# Reading a nanobody interface on a DUF503 domain, one change at a time

The target is a DUF503 domain-containing protein from a Myxococcales bacterium, and the chain used here may be just one domain of it. The binder is a nanobody, a single antibody domain that usually grips its target with three loops, CDR1, CDR2 and CDR3. Nothing below has been tested at the bench: the structures and the outcomes alike are model predictions.

Target sequence: MFIGVLRLVFQIPGAASLKDRRRVVKSFKDRVRARFPVSIAEVGDLERYQVATLGVAIISGEAARCDEVLSAVSRAAAQANDAVLADVATEIIPFGAGGSSIRGGIEQALSRSSNTEEDT

Starting nanobody: QVQLQESGGGLVQPGGSLRLSCSASGSISSFNAMGWYRQALGKQRELVANINSNGNTAYIDSVKGRFTISRDNAKNMVYLQMNSLKPEDTAVYFCNALVFGPGPSAPFEFYWGQGTQVTVSS

Predicted structure:
Amino acid sequence: MFIGVLRLVFQIPGAASLKDRRRVVKSFKDRVRARFPVSIAEVGDLERYQVATLGVAIISGEAARCDEVLSAVSRAAAQANDAVLADVATEIIPFGAGGSSIRGGIEQALSRSSNTEEDT
Amino acid sequence: QVQLQESGGGLVQPGGSLRLSCSASGSISSFNAMGWYRQALGKQRELVANINSNGNTAYIDSVKGRFTISRDNAKNMVYLQMNSLKPEDTAVYFCNALVFGPGPSAPFEFYWGQGTQVTVSS
Repeated sequence: MFIGVLRLVFQIPGAASLKDRRRVVKSFKDRVRARFPVSIAEVGDLERYQVATLGVAIISGEAARCDEVLSAVSRAAAQANDAVLADVATEIIPFGAGGSSIRGGIEQALSRSSNTEEDT
Repeated sequence: QVQLQESGGGLVQPGGSLRLSCSASGSISSFNAMGWYRQALGKQRELVANINSNGNTAYIDSVKGRFTISRDNAKNMVYLQMNSLKPEDTAVYFCNALVFGPGPSAPFEFYWGQGTQVTVSS
């Protein structure tokens, strides 16, 4: 299983208030959610009305799928009408590689503990 | 690889005008965005103006109504017309381009010119 993470930094040079910033950020988030199977949230610069940092995440069985979707989100960010894309960072995180035994162990231990108490 | 070269900087009196030019080694019609940034002595580089591939422009408040970004695809040039210049506009001005590579997984690249000095002083 893979987790793709994307960080987008926008400059919002026309924003004169946090309200202006929220409108711009919401508009972009809505467009992304409408087109892409991702989670998106504001993750930084919350007190700055001319800068916004957004996080995007996707889970897939294939690293290539994460990369394709996050690249497409980045291209959409570059075309925002009301914000300027200033930075992009991407990471593909393997999750559960070599860790399936840990998850199995935890579930197995919890199940065994419950059964031991009831077997008495 | 994209190379960017700025020109048109210089010394000008307050209230004067300058036109900065940026030439690119690749076709600018294929770039996702181009812009101008500036860096005053002892300060961080800041956005001045941006133009995306759809022709939409954005400006910081301190330059609105005085500066105009434009591009000429036939001449492969991006311009910054700077009018009513103020001492606060004194900085090194950098041309910038945002270019995505071909294909769904291609990375993006930010390209920068070397900069051109603009000095507004009486």

Numbering runs sequentially along each chain, so it won't match the usual antibody schemes.

The site combines a helix, including the target's Asp67, Ser71, Ser74, Arg75 and Gln79, with a strand running from Val84 to Ile92. Asn81, Asp82 and Ala83 lie in the loop between them, and Pro13 sits close by. The surface is therefore mixed: greasy along much of the strand, polar and charged along the helix.

In the starting model, CDR3 covers much of this surface. Phe100 lies against Ser74, Arg75 and Ala78, while Phe110 covers Ala86 and Asp87. CDR2 reaches Gln79 and Asn81 with polar side chains. Each variant below is compared with the template, meaning the best design so far.

## 1. Glycine 103 to leucine

Q: If you tried glycine 103 to leucine in the binder, what outcome for binding would you anticipate?

A: A predicted decline, so the template stays as it is. Gly103 sits in CDR3, where its backbone hydrogen-bonds to the target's Arg75. Leu103 makes no lasting contact with the target. Leucine is bulkier and less flexible than glycine, which may stop the loop from settling into the same position.

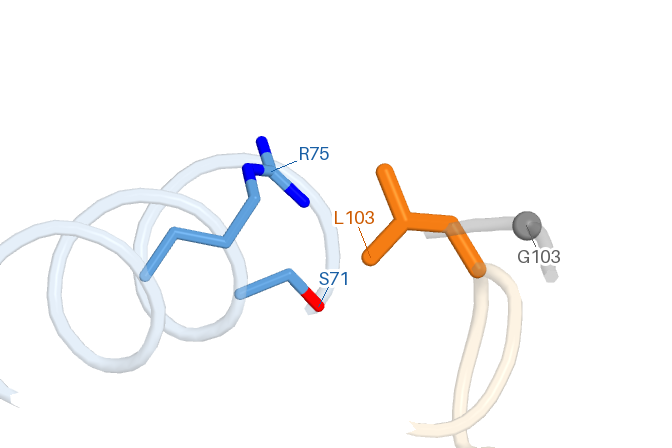
Glycine 103 to leucine, with the old binder laid onto the new pose: old side chain gray, new one orange, and the target's Ser71 and Arg75 blue. Here and below, any dashes link polar atoms that lie close in one sampled model; the description keeps to bonds found in a majority of the models.

## 2. Glycine 101 to aspartate with phenylalanine 108 to tyrosine

Q: Is the variant with glycine 101 to aspartate and phenylalanine 108 to tyrosine predicted to bind the target more strongly?

A: No, it is predicted to bind far more weakly, and the template is unchanged. Both positions are in CDR3. In the template, the backbone of Gly101 hydrogen-bonds to the target's Arg75, and Phe108 rests on Val88. The model can't place the variant reliably, so its new contacts can't be read. The added charge or the added hydroxyl could be to blame, but nothing here separates them.

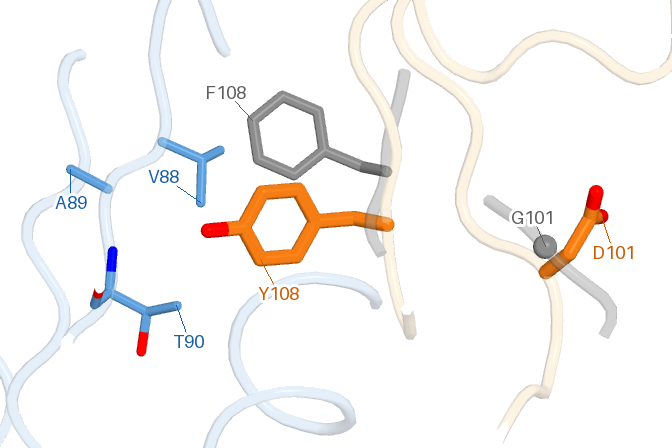
Glycine 101 to aspartate and phenylalanine 108 to tyrosine, near the target's Val88, Ala89 and Thr90.

## 3. Asparagine 32 to glutamate with phenylalanine 108 to leucine

Q: Can you tell me whether asparagine 32 to glutamate, together with phenylalanine 108 to leucine, improves or worsens predicted binding to the target?

A: It improves it, and both changes join the template. In CDR1, Asn32 offers only a backbone hydrogen bond to the target's Gln79. Glu32 forms a salt bridge with Arg75 and still hydrogen-bonds to Gln79. In CDR3, residue 108 moves from Val88 to Ser74. The backbone of Ala106 gains a hydrogen bond to Ser71, while Gly101 loses its bond to Arg75 and Ser105 its bond to Asp67. The attraction between Glu32 and Arg75 probably helps, though the two changes share the credit.

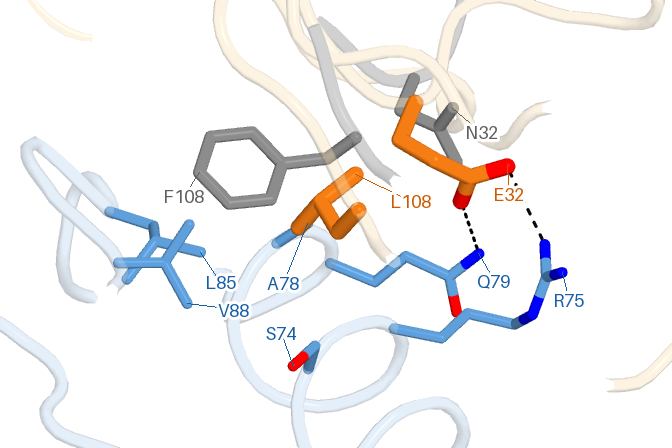
Asparagine 32 to glutamate and phenylalanine 108 to leucine, with the target's Ser74, Arg75, Ala78, Gln79, Leu85 and Val88.

## 4. Leucine 108 to tyrosine

Q: Would you be able to tell me whether leucine 108 to tyrosine damages the predicted interface between this binder and the target?

A: Yes, predicted binding suffers, and Leu108 stays. The leucine sits against the target's Ser74, whereas Tyr108 swings to Val88. Elsewhere in CDR3, Ala106 loses its backbone hydrogen bond to Ser71 and Phe110 loses its contact with Leu85. Tyrosine's larger ring may be pushing the loop out of place. This is a single change, so the loss belongs to it alone.

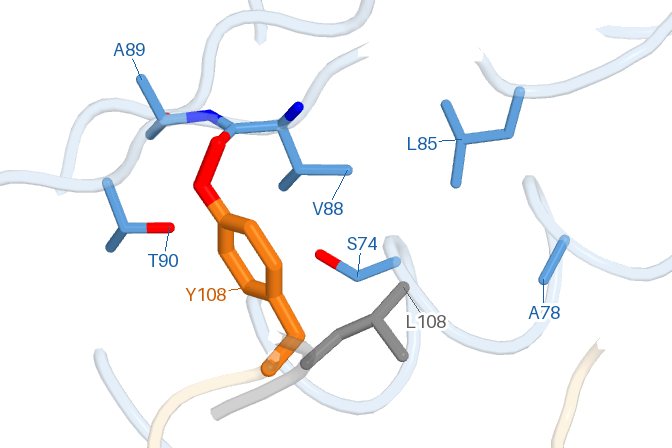
Leucine 108 to tyrosine, with the target's Ser74, Ala78, Leu85, Val88, Ala89 and Thr90.

## 5. Tyrosine 59 to histidine with phenylalanine 110 to lysine

Q: If you tried tyrosine 59 to histidine and phenylalanine 110 to lysine in the binder, what outcome for binding would you anticipate?

A: A predicted decline, and neither change is kept. Phe110, in CDR3, covers the target's Leu85, Ala86, Asp87 and Val88. Lys110 keeps only Asp87, through a salt bridge. In CDR2, residue 59 is marginal before and after. The whole binder also shifts, and Glu32 loses its hydrogen bond to Gln79. One new charge pair may not repay the lost greasy contact, though the histidine could contribute too.

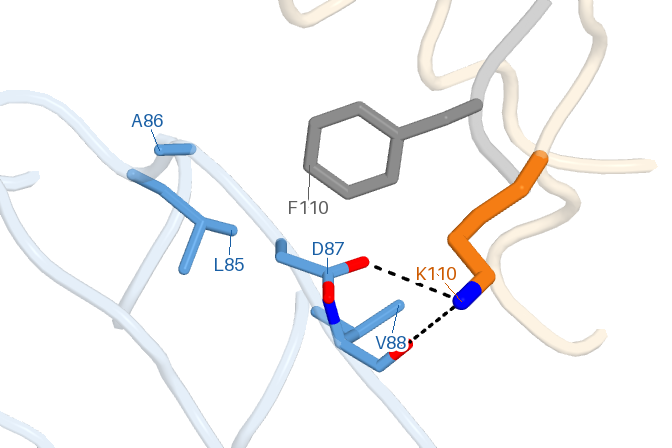
Phenylalanine 110 to lysine, with the target's Leu85, Ala86, Asp87 and Val88.

## 6. Serine 53 to aspartate with alanine 58 to phenylalanine

Q: Is the variant with serine 53 to aspartate and alanine 58 to phenylalanine predicted to bind the target more strongly?

A: No, it is predicted to bind more weakly, so the template holds. Both residues are in CDR2. Residue 53 only grazes the target's Gln79, as serine or as aspartate. Ala58 makes slight contact with Pro13 and Val84, while Phe58 spreads over Pro13, Asn81, Asp82, Ala83 and Val84. More contact comes with a worse prediction, and the contacts don't explain why.

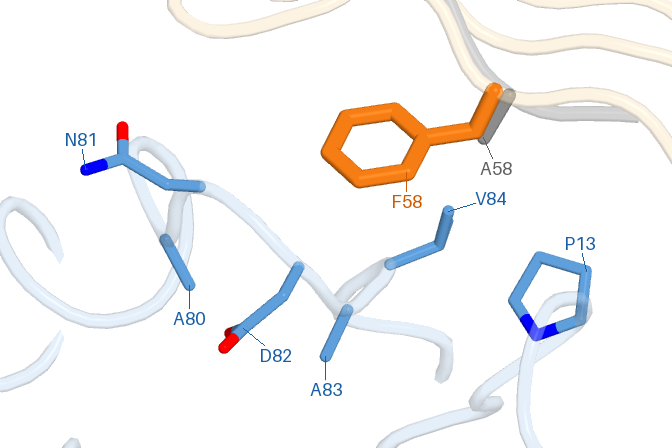
Alanine 58 to phenylalanine, with the target's Pro13, Ala80, Asn81, Asp82, Ala83 and Val84.

## 7. Glutamate 32 to threonine with serine 105 to lysine

Q: Can you tell me whether glutamate 32 to threonine, paired with serine 105 to lysine, improves or worsens predicted binding to the target?

A: It worsens it by a wide margin, and the template is unchanged. Thr32 rests on the target's Ala78 and gives up both the salt bridge with Arg75 and the hydrogen bond to Gln79. In CDR3, residue 105 lies against Glu68 before and after. Ala106 also loses its backbone bond to Ser71. Threonine carries no charge to pair with Arg75, a likely part of the loss, but the lysine's share is unknown.

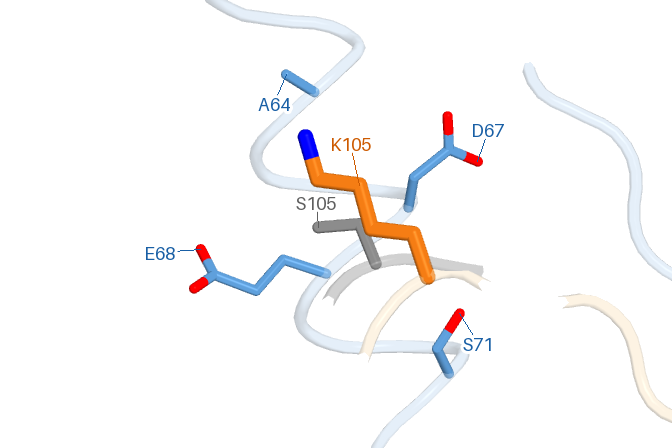
Serine 105 to lysine, with the target's Ala64, Asp67, Glu68 and Ser71.

## 8. Glutamate 32 to asparagine with phenylalanine 110 to proline

Q: Would you be able to tell me whether glutamate 32 to asparagine and phenylalanine 110 to proline damage the predicted interface between this binder and the target?

A: Yes, predicted binding suffers badly, and both original residues stay. The template has Glu32 paired with the target's Arg75 and Phe110 covering Leu85 to Val88. The variant has no dependable modelled position, so its replacement contacts are unknown. Asparagine removes a charge and proline removes an aromatic ring; either loss could matter, and the two can't be separated.

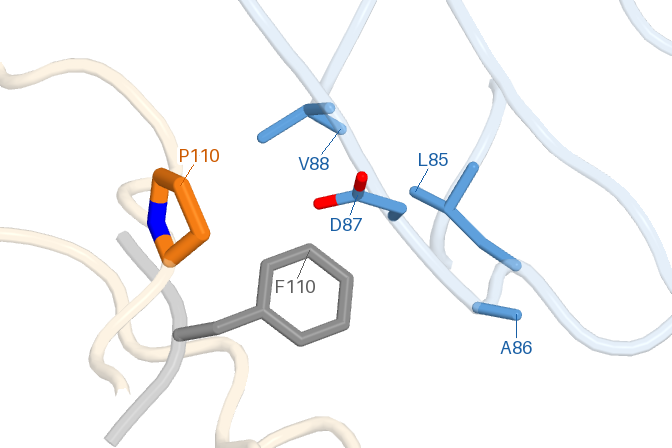
Phenylalanine 110 to proline, near the target's Leu85, Ala86, Asp87 and Val88.

## 9. Glutamate 32 to histidine with serine 105 to tyrosine

Q: If you tried glutamate 32 to histidine and serine 105 to tyrosine in the binder, what outcome for binding would you anticipate?

A: A predicted decline, leaving the template as it was. The His32 side chain hydrogen-bonds to the backbone of the target's Ala78 and lies against Ala78 and Gln79, but the salt bridge with Arg75 is gone. Tyr105 stays beside Glu68, as Ser105 does. Histidine lacks glutamate's negative charge, which may explain part of the drop.

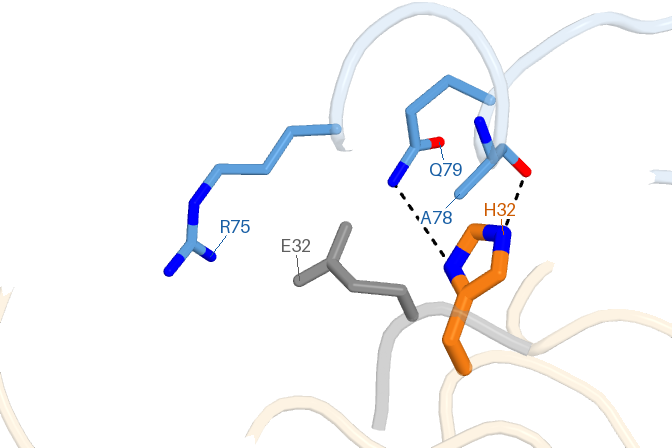
Glutamate 32 to histidine, with the target's Arg75, Ala78 and Gln79.

## 10. Alanine 58 to isoleucine with serine 105 to arginine

Q: Is the variant with alanine 58 to isoleucine and serine 105 to arginine predicted to bind the target more strongly?

A: Yes, it is predicted to bind more strongly, and both changes enter the template. Ala58 makes only slight contact, while Ile58 sits firmly against the target's Pro13, Asp82, Ala83 and Val84. Arg105 extends from Glu68 to Ala64 and Asp67, and its backbone hydrogen-bonds to Ser71. The Asn52 side chain also gains a bond to the backbone of Gln79. A greasy residue near Pro13 and Val84, and a positive one near acidic residues, both seem well matched, but the gain is shared.

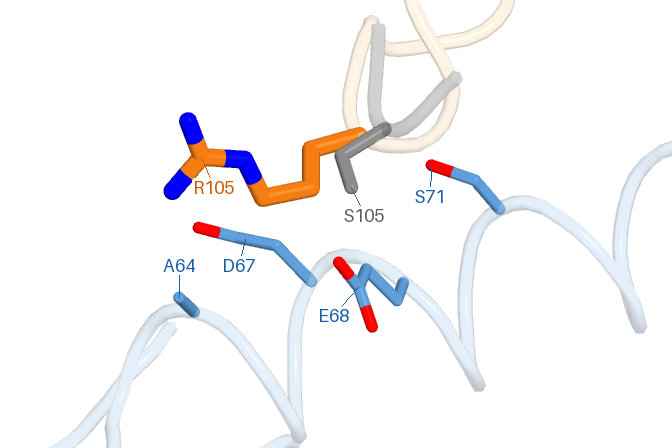
Serine 105 to arginine, with the target's Ala64, Asp67, Glu68 and Ser71.

## 11. Alanine 33 to isoleucine with asparagine 56 to arginine

Q: Can you tell me whether alanine 33 to isoleucine, along with asparagine 56 to arginine, improves or worsens predicted binding to the target?

A: It worsens it greatly, and neither change is kept. In CDR1, Ile33 gains contact with the target's Ala78 and Leu85. In CDR2, the Asn56 side chain hydrogen-bonds to the backbone of Asn81, but Arg56 hardly meets that residue. Asn52 loses its bond to Gln79, and Phe100 loses Ser71 and Ser74. Both new side chains are much larger, so crowding is a possible cause.

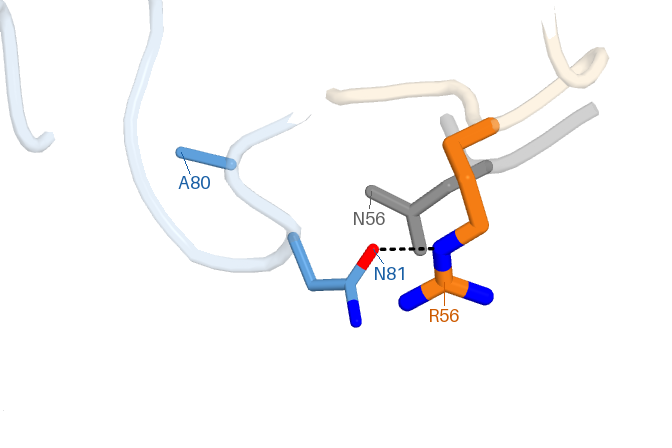
Asparagine 56 to arginine, with the target's Ala80 and Asn81.

## 12. Proline 107 to arginine

Q: Would you be able to tell me whether proline 107 to arginine damages the predicted interface between this binder and the target?

A: No, it is predicted to benefit binding, and Arg107 joins the template. Pro107, in CDR3, has only a glancing contact with the target's Ser71. Arg107 forms a salt bridge with Asp67, and its side chain hydrogen-bonds to the backbone of Thr90. There are costs: Arg105 loses Glu68 and its backbone bond to Ser71. The opposite charges of Arg107 and Asp67 probably outweigh them, and here one change earns all the credit.

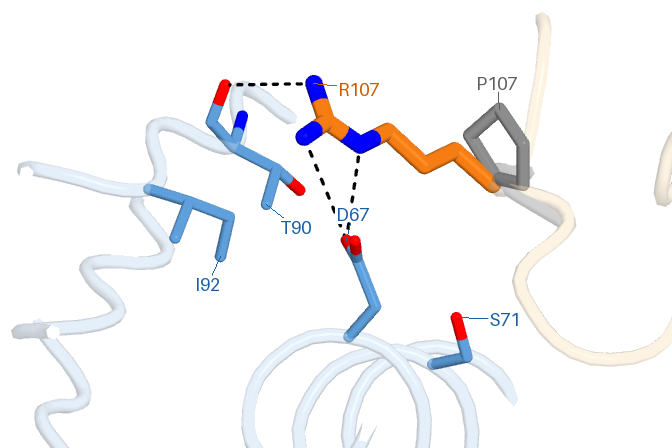
Proline 107 to arginine, with the target's Asp67, Ser71, Thr90 and Ile92.

## 13. Asparagine 54 to glycine with alanine 106 to phenylalanine

Q: If you tried asparagine 54 to glycine and alanine 106 to phenylalanine in the binder, what outcome for binding would you anticipate?

A: Essentially no predicted change, so the template is kept. Residue 54, in CDR2, only brushes the target's Gln79 in either form. Residue 106, in CDR3, keeps its backbone hydrogen bond to Ser71. Arg105 loses Ala64 and Phe110 loses Leu85, evidently at little net cost. A bond made by the backbone can survive a change of side chain, which may be why so little moves.

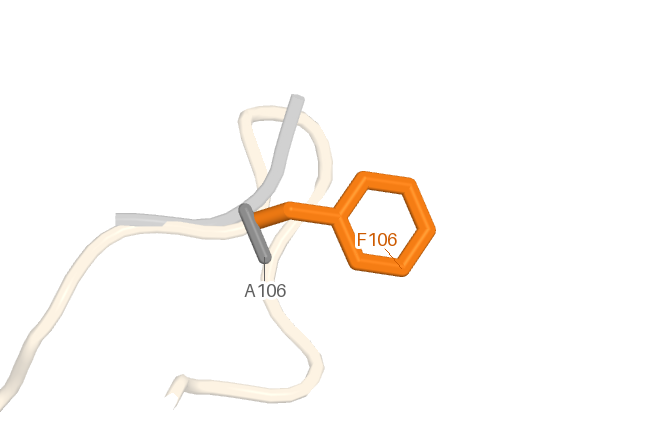
Alanine 106 to phenylalanine, with no target residue close enough to be drawn.

## 14. Threonine 57 to alanine with alanine 106 to phenylalanine

Q: Is the variant with threonine 57 to alanine and alanine 106 to phenylalanine predicted to bind the target more strongly?

A: No, it is predicted to be comparable, and the template stays. Residue 57, in CDR2, has no lasting contact with the target before or after. Phe106 again keeps the backbone bond to Ser71, with the same small losses at Arg105 and Phe110. With residue 57 away from the target, a flat result is unsurprising.

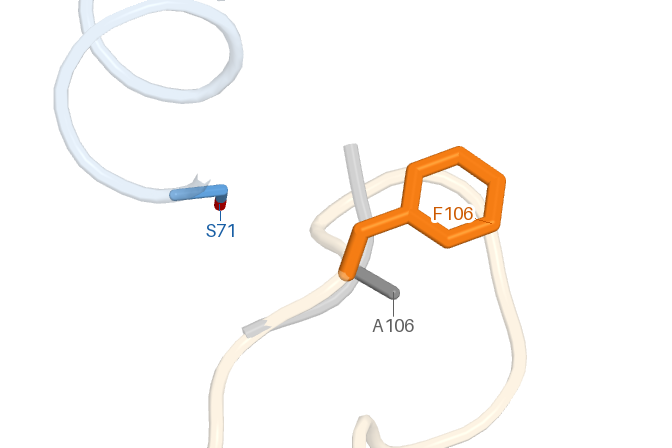
Alanine 106 to phenylalanine, with the target's Ser71.

## 15. Glycine 101 to glutamine with alanine 106 to phenylalanine

Q: Can you tell me whether glycine 101 to glutamine, combined with alanine 106 to phenylalanine, improves or worsens predicted binding to the target?

A: Neither; it is predicted to be neutral, and the template is unchanged. Residue 101 has no steady contact in either form. Phe106 now touches the target's Ser71, Val88 and Thr90, and its backbone bond moves to Asp67. Meanwhile Arg107 loses its packing on Thr90, and Arg105 loses Ala64. The gains and losses may simply offset each other.

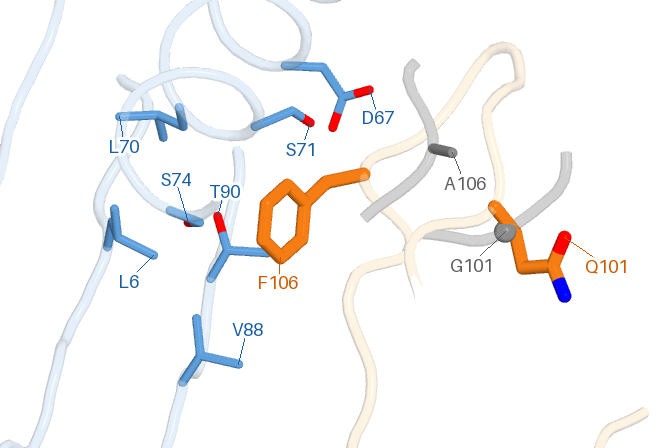
Glycine 101 to glutamine and alanine 106 to phenylalanine, with the target's Leu6, Asp67, Leu70, Ser71, Ser74, Val88 and Thr90.

## 16. Asparagine 52 to valine with leucine 108 to serine

Q: Would you be able to tell me whether asparagine 52 to valine and leucine 108 to serine damage the predicted interface between this binder and the target?

A: Yes, predicted binding suffers, and both original residues stay. Asn52, in CDR2, hydrogen-bonds to the target's Gln79 and Asn81. Val52 still touches Gln79 but makes neither bond, since its side chain can't hydrogen-bond. Ser108 shifts from Ser74 to Val88, and Leu98 loses Leu85. The lost bonds are a likely factor, though not an isolated one.

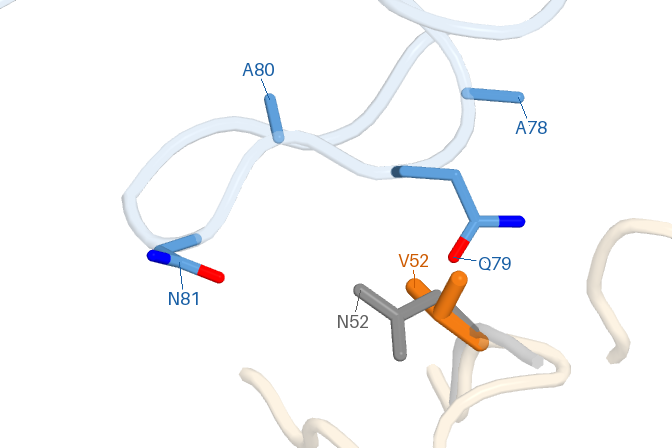
Asparagine 52 to valine, with the target's Ala78, Gln79, Ala80 and Asn81.

## 17. Asparagine 56 to proline with isoleucine 58 to aspartate

Q: If you tried asparagine 56 to proline and isoleucine 58 to aspartate in the binder, what outcome for binding would you anticipate?

A: A steep predicted decline, and neither change is kept. Pro56 has no steady contact, so the hydrogen bond to the target's Asn81 disappears. Asp58 holds on to Val84 but loses Pro13, Asp82 and Ala83. Asn52 also loses its bond to Gln79. A negative charge fits poorly beside Asp82 and greasy neighbors, which may account for some of the damage.

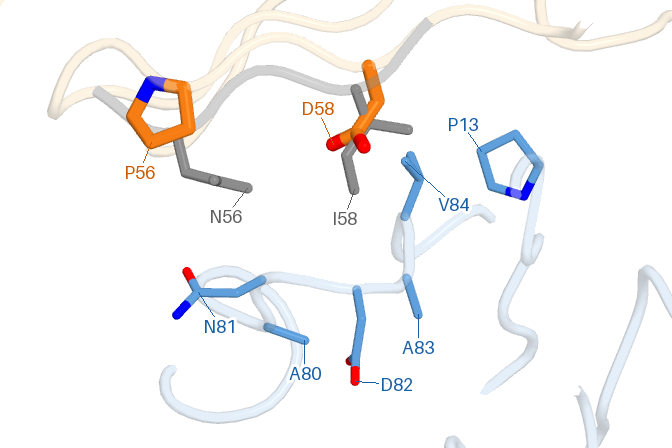
Asparagine 56 to proline and isoleucine 58 to aspartate, with the target's Pro13, Ala80, Asn81, Asp82, Ala83 and Val84.

## The best design

The overall best is the template completed by proline 107 to arginine. It differs from the start at five positions, Glu32, Ile58, Arg105, Arg107 and Leu108, and is predicted to bind far better than the starting nanobody.

Final nanobody: QVQLQESGGGLVQPGGSLRLSCSASGSISSFEAMGWYRQALGKQRELVANINSNGNTIYIDSVKGRFTISRDNAKNMVYLQMNSLKPEDTAVYFCNALVFGPGPRARLEFYWGQGTQVTVSS

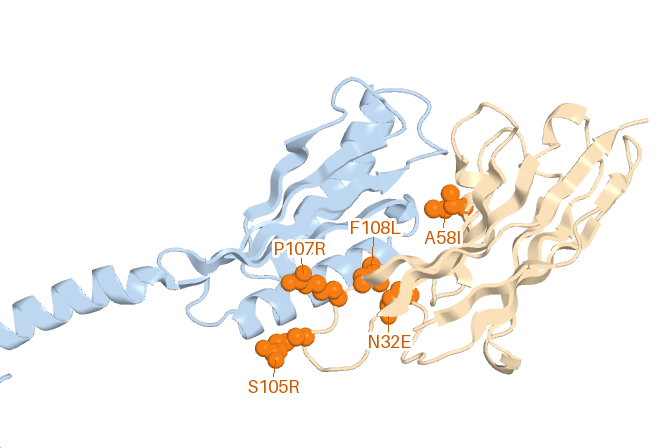
The whole final complex, with the target pale blue, the binder pale orange, and the side chains that differ from the start shown as orange spheres.

## What this target wants from a binder

The predictions favor matching charges along the helix. At binder position 107, arginine is the clearest case, tested alone and paired with the target's Asp67. At 32, glutamate facing Arg75 is favored: threonine, asparagine and histidine all fare worse, though always alongside a second change. Arginine at 105 also looks useful near Asp67, but it arrived together with Ile58.

Against the strand, they favor a greasy surface. Phenylalanine at 110 covers Leu85 to Val88, and both lysine and proline there come with losses. At 108, leucine beats tyrosine in a direct test, and serine also falls short in a pair. At 58, medium-sized isoleucine looks better than phenylalanine or aspartate, again judged only in pairs.

In CDR2, the predictions favor keeping asparagine at 52 and 56, where short polar side chains reach Gln79 and Asn81. Variants that replace either one do worse, though never as single changes.

In CDR3, Gly103 is best left alone in the one setting where it was tested. Position 106 accepts alanine or phenylalanine about equally, and positions 54 and 57 seem to matter little. Position 101 tolerates glutamine in the later template, while aspartate there was part of a pair that failed in the first. Above all, avoid giving up the Arg75 or Asp67 charge pairs, putting a negative charge beside Asp82, or assuming that more contact means better predicted binding.